# An antibody Fv against a Pseudomonas DUF4102 domain-containing protein

Target sequence: MRVGCVCSLTTKTVEKIIRAGLAGMTNDGDGLYLKVGRSGGASWIFRYKIAGKSRDMGLGGSPEVSLAKAREKAAEARSRSAHQS

Starting Fv: VH: QVQLVESGPEMRKPGESLKISCKTSGYSFTSYWIAWVRQLPGKGLQWMGIIFPGDSETRYHPSVQGHVTMSTDSSLTTAYLQWSSLKASDTGIYYCARPLRKYRPKSPLDSWGQGTLVTVSS VL: DIQLTQSPDSLAVSLGERATINCKSSQSLYDDDDGKNYLAWYQHKSGQPPKLLFFWAPTRASGVSDRFSGSGSGTDFTLTIDNLQAEDVALYYCQHTFDEVPNFGQGTKLEIK

Predicted complex (target, then binder):
Amino acid sequence: MRVGCVCSLTTKTVEKIIRAGLAGMTNDGDGLYLKVGRSGGASWIFRYKIAGKSRDMGLGGSPEVSLAKAREKAAEARSRSAHQS
Amino acid sequence: QVQLVESGPEMRKPGESLKISCKTSGYSFTSYWIAWVRQLPGKGLQWMGIIFPGDSETRYHPSVQGHVTMSTDSSLTTAYLQWSSLKASDTGIYYCARPLRKYRPKSPLDSWGQGTLVTVSS
Amino acid sequence: DIQLTQSPDSLAVSLGERATINCKSSQSLYDDDDGKNYLAWYQHKSGQPPKLLFFWAPTRASGVSDRFSGSGSGTDFTLTIDNLQAEDVALYYCQHTFDEVPNFGQGTKLEIK
């Protein structure tokens, strides 16, 4: 079982995170995170770095934006970030 | 079309048990919480709690914790509210409702049952 | 514990005029993580179930007339009904969905003057 590894989200774990409603961020990999705010709202975040500093980009709400769609949006954002760096 | 159809009016005496139902249709039963909201005589709307179908995770308003029990039957797409021992102060209208958003325990209530009148008197 | 206080408790407004109902929260309902205020409005007509009018303060629910509008932020919120019609006679409730006990306000009774 995982010790120190980054594990990808699944639709089931996304469901459980939203149901819990606890503030925090959960990593899917490649800069994609599921964020839950203090009021329980859930959204997708793409985190990237510019000059060593982390930046966050909103990719839409969860589960309205699906895990699969969020991964697509993150890939698009990675491509744009690479062209601009 | 999302529908929630509640069981009919009930008359009981204090100390009796009661189980009322909320039959749902038109949506994925296991993807949404079900809320119960009541209106007691001369009072406004009071949120009683929520239950998530399938695994029956529940969250109760403190004022009804230990007094009522929420449950579901996924094969019947039905939610239940029950009392083991009714009080006269339980007289009121009881609504089931489905939240607007999947999974979120704290969501506005978009679709409502028609309400079940519960009358508890000697 | 978040308390919602509505004002007025009741009001009478002439047909065709504007009705204004206020809801004040004991704590801010604004979440800076998503920029939303977690406040909803409901209409409750006698003999009918409550009907969701607005959520996130100004966001209109499906099937709600454009004569209704929701506004406000933080602790102060307003439901406005323009061009009042006879069918608007009802009790109106605000509700927060900010914490673990999503309480309603005490309600506001709207009548035709």

The site spans a helix carrying Glu15, Ile18 and Arg19, a strand and loop running from Lys35 to Gly41, and Pro63. Target residues have no prefix, while H: and L: mark the binder's heavy and light chains, each numbered sequentially. All structures and binding effects here are computed, not measured. Each round modifies the incumbent, the best design so far.

## The CDR3 loops and their neighbours

H:Asp55 forms a salt bridge with Arg19, H:Tyr103 lies against the helix and Pro63, L:Asp31 hydrogen-bonds to Ser39, and L:Phe98 covers Arg38 and Ser39. What's the verdict on changing H:aspartate 55 to asparagine, H:tyrosine 103 to tryptophan, L:aspartate 31 to lysine and L:phenylalanine 98 to tryptophan? Unfavourable: much weaker predicted binding. No reliable pose emerges, and no single substitution can be blamed.

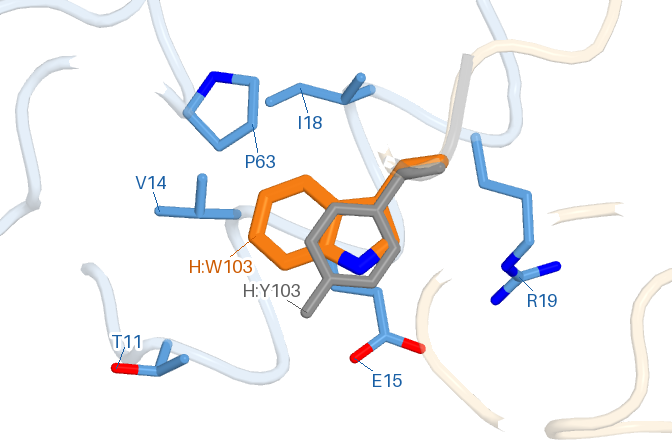
H:tyrosine 103 to tryptophan near Glu15, Ile18, Arg19 and Pro63, with the old side chain gray, the new orange and the target blue. These views use one predicted model apiece and draw its polar contacts as dashes; only those that persist from model to model count as bonds in the text.

H:Tyr103 touches Glu15, Ile18, Arg19 and Pro63. How about H:tyrosine 103 to arginine alone? Unfavourable, with far weaker modelled binding. The pose becomes uncertain, perhaps because a flexible, charged chain replaces a flat ring's packing poorly.

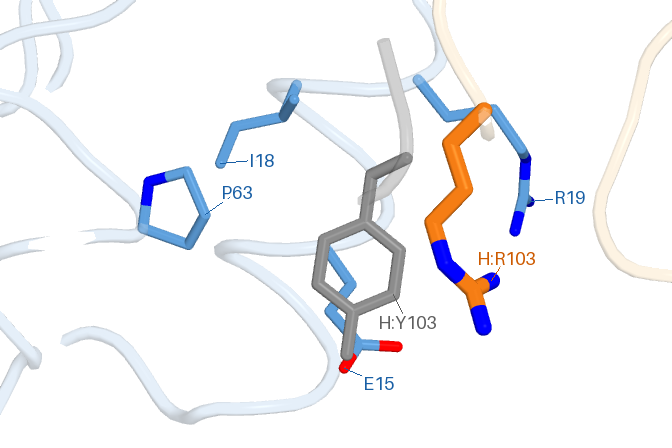
H:tyrosine 103 to arginine beside Glu15, Ile18, Arg19 and Pro63.

H:Lys102 only grazes Ile18 and Pro63. Could H:lysine 102 to glycine tighten the hold? No, the predicted hold is far looser, with no dependable pose. Such slight contacts don't explain this, though glycine may make CDR-H3 too flexible.

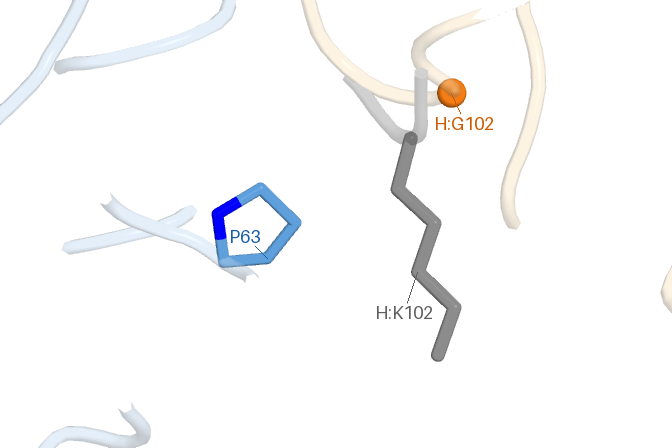
H:lysine 102 to glycine near Pro63.

L:Thr97 brushes Ser39. Is L:threonine 97 to tyrosine a gain, loss or wash? A predicted loss. The ring also just brushes Ser39, and L:Tyr30 gains a backbone hydrogen bond to Arg38, so the contacts leave the decline unexplained.

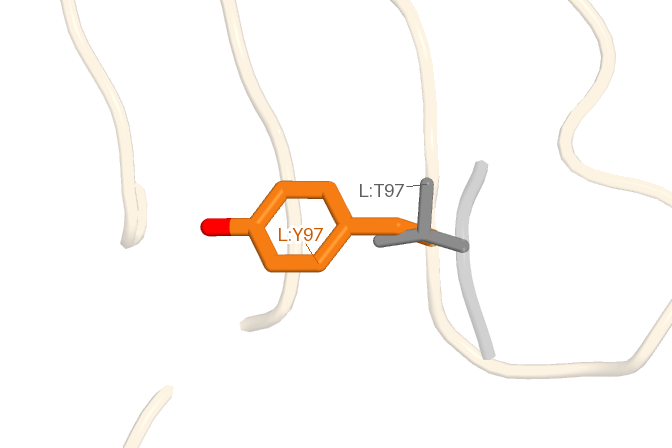
L:threonine 97 to tyrosine, with no target residue close enough to draw.

H:Pro105 rests on Arg19. Should H:proline 105 to tyrosine be avoided? No, it boosts predicted binding and joins the incumbent. Tyrosine only skims Arg19 and Ala20, but H:Lys106 gains a hydrogen bond to Gly21's backbone, while H:Arg59 and H:Arg104 lose theirs to the backbones of Arg19 and Ser62. Removing proline's constraint may let the loop settle differently.

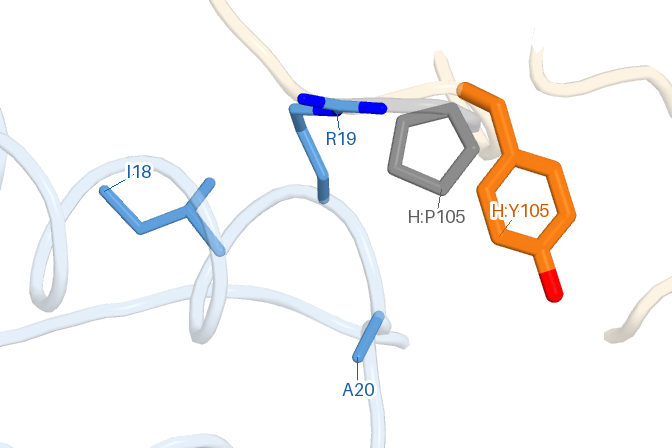
H:proline 105 to tyrosine beside Ile18, Arg19 and Ala20.

## Around Ser39 and Arg19

L:Asp31 sits against Arg38 and Ser39, hydrogen-bonding to the serine's side chain and backbone. Would L:aspartate 31 to threonine be worth keeping? Yes, modelled binding improves, and it is carried forward. Threonine touches both residues lightly, and L:Phe98 trades its packing on Ser39 for a hydrogen bond from its own backbone. A compact, neutral residue may fit better in this aspartate-rich loop.

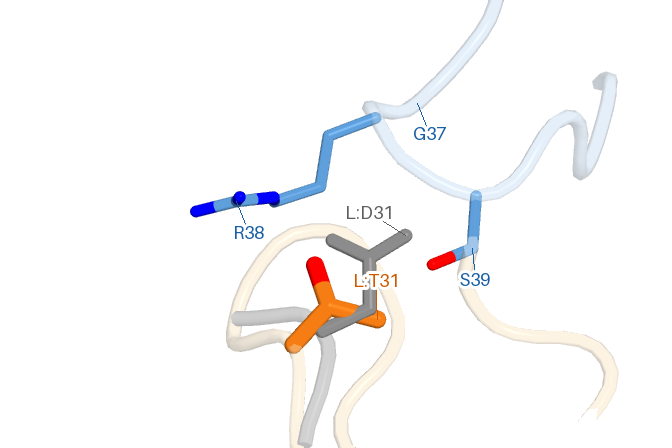
L:aspartate 31 to threonine beside Gly37, Arg38 and Ser39.

H:Phe52 lies against Arg19. What's the binding verdict on H:phenylalanine 52 to serine? Unfavourable: a large predicted drop. Serine and the backbone of H:Thr30 hydrogen-bond to Arg19, but H:Asp55 and H:Glu57 lose their salt bridges to it, and H:Lys106 lets go of Gly21. The ring probably helps position the arginine.

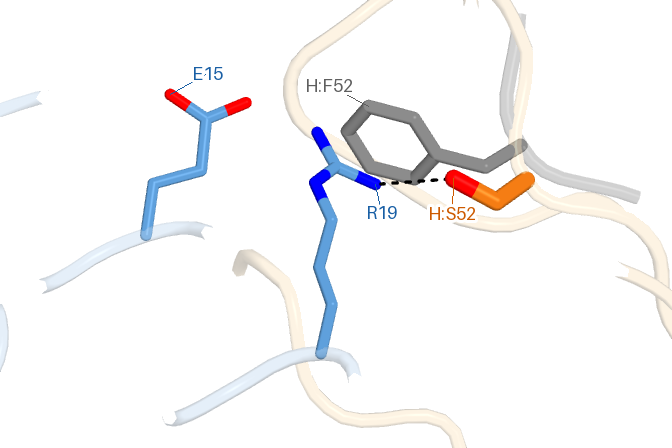
H:phenylalanine 52 to serine near Glu15 and Arg19.

H:Arg59 now makes only glancing contact with Arg19 and Ala20. What about H:arginine 59 to isoleucine? Unfavourable, with much weaker computed binding. No convincing pose remains, which those faint contacts cannot account for.

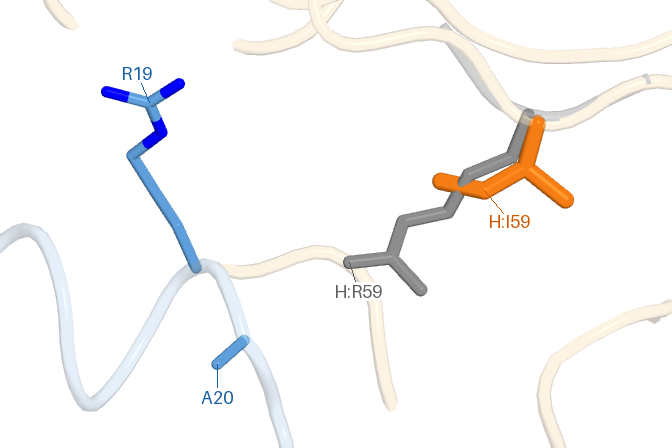
H:arginine 59 to isoleucine, laid onto the earlier pose near Arg19 and Ala20.

H:Tyr103 still spans Glu15, Ile18, Arg19 and Pro63. Could H:tyrosine 103 to threonine give a tighter hold? No, a far looser one is predicted, without a settled pose. Threonine is probably too short to bridge the helix and Pro63.

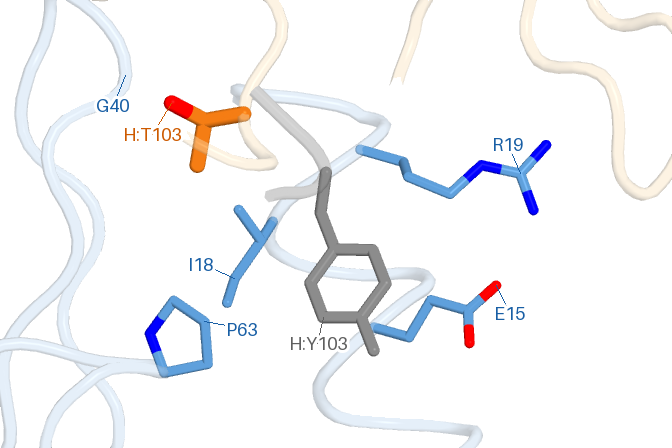
H:tyrosine 103 to threonine, laid onto the earlier pose near Glu15, Ile18, Arg19 and Pro63.

## Across the heavy and light chain contacts

H:Arg101 pairs with Glu64, and H:Lys106 bonds to the backbones of Gly21 and Arg38. H:Lys106, L:Tyr38 and L:Phe98 all contact Ser39, and L:Phe98 also packs against Arg38. Take H:arginine 101 to tyrosine, H:lysine 106 to arginine, L:tyrosine 38 to threonine and L:phenylalanine 98 to tyrosine: gain, loss or wash? A predicted gain, and all four enter the incumbent.

H:Tyr101 has no lasting contact, H:Arg106 keeps both backbone bonds, L:Thr38 meets Ser39, and L:Tyr98 grazes Arg38. H:Arg104 exchanges its bond to Gly40's backbone for one to Ser39 and settles against Gly40 and Gly41. That snugger fit may outweigh the lost salt bridge, but no one substitution earns the credit.

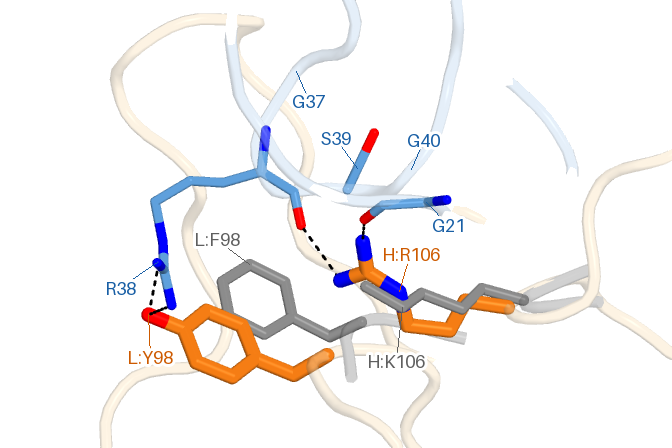
H:lysine 106 to arginine and L:phenylalanine 98 to tyrosine near Gly21, Arg38 and Ser39.

H:Phe52 presses on Arg19, H:Arg59 and H:Tyr105 skim Arg19 and Ala20, and L:Thr31 now nestles against Arg38 and Ser39. Should we avoid combining H:phenylalanine 52 to tyrosine, H:arginine 59 to aspartate, H:tyrosine 105 to phenylalanine and L:threonine 31 to glutamate? Yes, predicted binding drops sharply, leaving no trustworthy pose. The added acids may repel their acidic binder neighbours, though nothing isolates them.

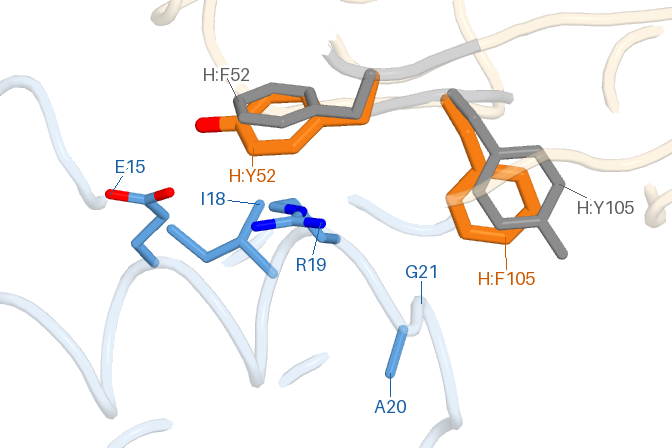
H:phenylalanine 52 to tyrosine and H:tyrosine 105 to phenylalanine, laid onto the earlier pose near Ile18, Arg19 and Ala20.

H:Phe52 and H:Arg59 flank Arg19, while L:Thr31 and L:Lys36 rest on Ser39. Would H:phenylalanine 52 to aspartate, H:arginine 59 to tryptophan, L:threonine 31 to glutamate and L:lysine 36 to threonine be worth adopting together? No, modelled binding declines steeply and the pose is unresolved. Both the helix and loop contacts may be disturbed.

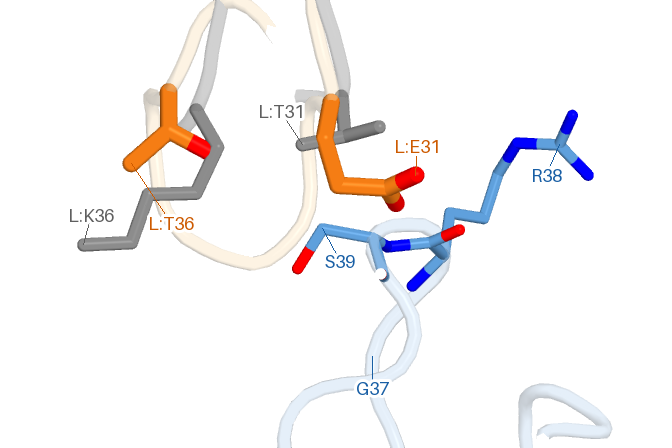
L:threonine 31 to glutamate and L:lysine 36 to threonine, laid onto the earlier pose near Arg38 and Ser39.

H:Phe52 and H:Glu57 hold Arg19 by packing and a salt bridge, H:Tyr103 covers Glu15, Ile18 and Pro63, and L:Thr97 grazes Ser39. What's the verdict on H:phenylalanine 52 to serine, H:glutamate 57 to leucine, H:tyrosine 103 to phenylalanine and L:threonine 97 to aspartate? Unfavourable: far weaker predicted binding.

H:Phe103 preserves the packing and adds Arg19, and L:Asp97 still grazes Ser39. However, H:Ser52 scarcely reaches Arg19, H:Leu57 offers packing without charge pairing, and several contacts with Arg38 and Ser39 vanish. The serine is a likely contributor, having done badly alone.

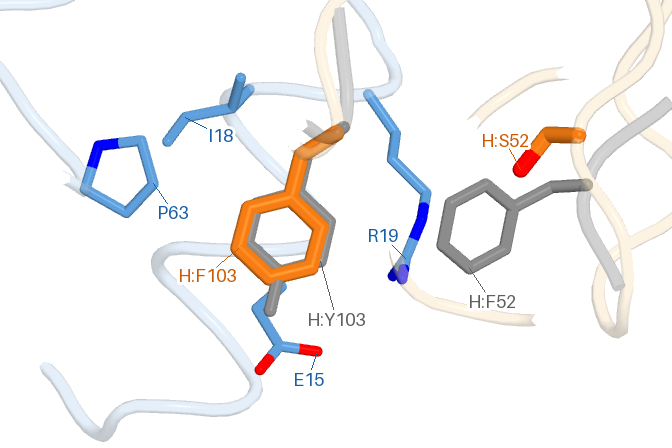
H:tyrosine 103 to phenylalanine and H:phenylalanine 52 to serine near Glu15, Ile18, Arg19 and Pro63.

H:Trp33 packs against Arg19, H:Tyr105 brushes Arg19 through Gly21, H:Arg106 bonds to Gly21 and Arg38, and L:Thr31 meets Arg38 and Ser39. How do H:tryptophan 33 to tyrosine, H:tyrosine 105 to glutamate, H:arginine 106 to glutamate and L:threonine 31 to leucine fare together? Unfavourably, with much weaker computed binding and no clear pose. One possible cause is that glutamate cannot donate hydrogen bonds to backbone carbonyls as arginine can.

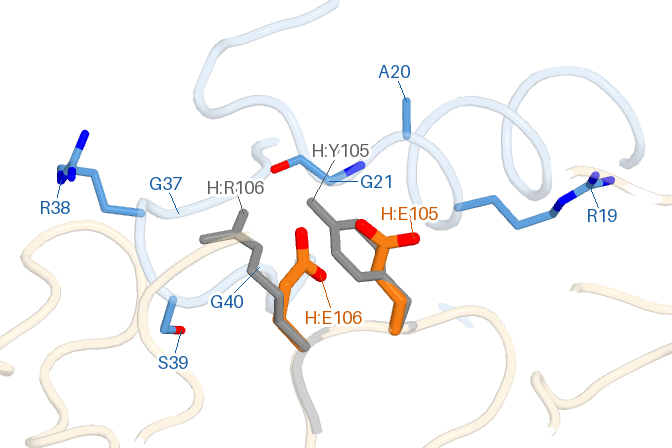
H:arginine 106 and H:tyrosine 105 to glutamate, laid onto the earlier pose near Arg19, Gly21 and Arg38.

## CDR-L1 beside Ser39

L:Asp34 hydrogen-bonds to Ser39's side chain and backbone. Could L:aspartate 34 to isoleucine tighten the hold? No, the predicted hold is much looser. Isoleucine hardly touches Ser39, H:Arg104 loses its bonds there too, and L:Thr31 slips off Arg38. A nonpolar side chain apparently disrupts this polar network.

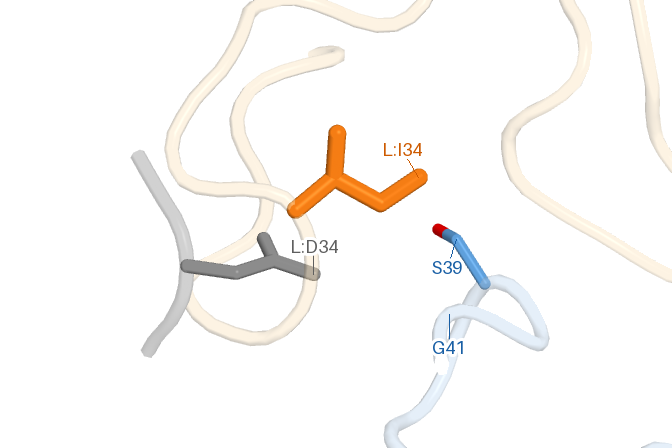
L:aspartate 34 to isoleucine near Ser39 and Gly41, with the old binder laid onto the new pose.

L:Thr31 fits against Arg38 and Ser39. Is L:threonine 31 to histidine a gain, loss or wash? A large predicted loss, with no credible pose. Space may be tight, since every design with a longer or bulkier residue here has fared badly.

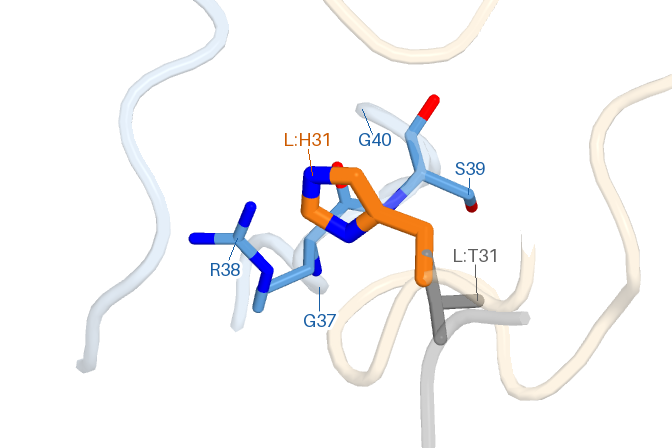
L:threonine 31 to histidine, laid onto the earlier pose near Arg38 and Ser39.

L:Asp34 still has its hydrogen bonds to Ser39. Should L:aspartate 34 to threonine be avoided? Not necessarily; predicted binding is about the same, and the incumbent stays. Threonine only brushes Ser39, and H:Arg104 and L:Lys36 lose contacts there, but L:Asp33 gives up its bond to Arg38 to take over those to Ser39. That compensation, absent with isoleucine, may explain the difference.

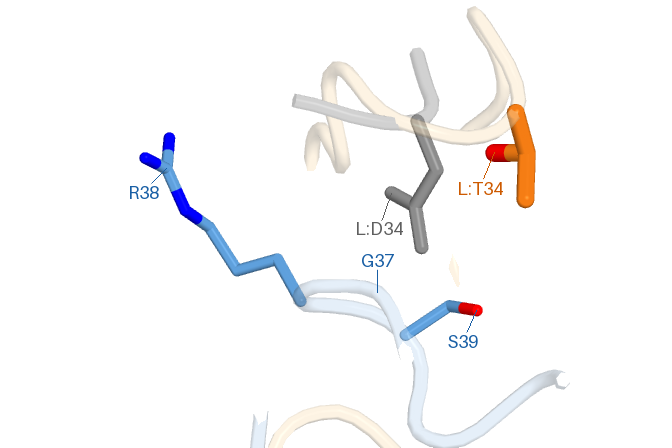
L:aspartate 34 to threonine beside Gly37, Arg38 and Ser39.

## What this target wants

The best design comes from round ten and is predicted to bind far better than the start, with a confidently modelled interface. It carries H:Tyr101, H:Tyr105, H:Arg106, L:Thr31, L:Thr38 and L:Tyr98.

Final sequence: VH: QVQLVESGPEMRKPGESLKISCKTSGYSFTSYWIAWVRQLPGKGLQWMGIIFPGDSETRYHPSVQGHVTMSTDSSLTTAYLQWSSLKASDTGIYYCARPLYKYRYRSPLDSWGQGTLVTVSS VL: DIQLTQSPDSLAVSLGERATINCKSSQSLYTDDDGKNTLAWYQHKSGQPPKLLFFWAPTRASGVSDRFSGSGSGTDFTLTIDNLQAEDVALYYCQHTYDEVPNFGQGTKLEIK

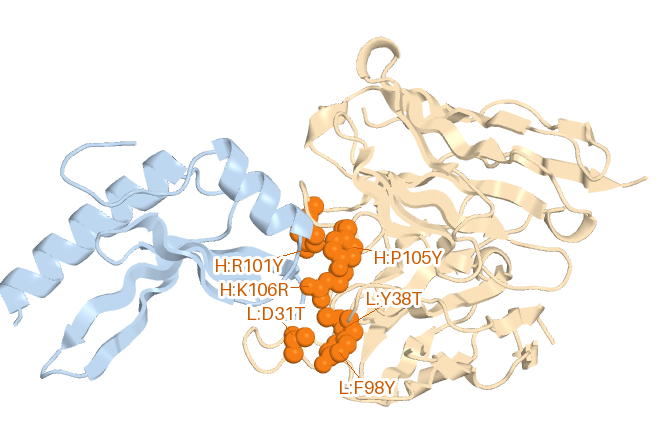
The whole final complex, with the target pale blue, the binder pale orange and the changed side chains as orange spheres.

Around Arg19, the predictions favour aromatic packing from H:Trp33 and H:Phe52, backed by the acids H:Asp55 and H:Glu57. They favour a ring at H:103 to span Glu15, Ile18 and Pro63, and tyrosine over proline at H:105.

Along the Ser39 loop, they favour hydrogen-bonding side chains: H:Arg104 and a CDR-L1 aspartate for Ser39, and H:Arg106 for the backbones of Arg38 and nearby Gly21. L:31 does best with compact, neutral threonine.

The predictions argue against serine at H:52, arginine or threonine at H:103, bulk at L:31, tyrosine at L:97 and isoleucine at L:34. Light contact is no guarantee that a position is free to change, since replacing H:Lys102 with glycine or H:Arg59 with isoleucine sharply weakens predicted binding.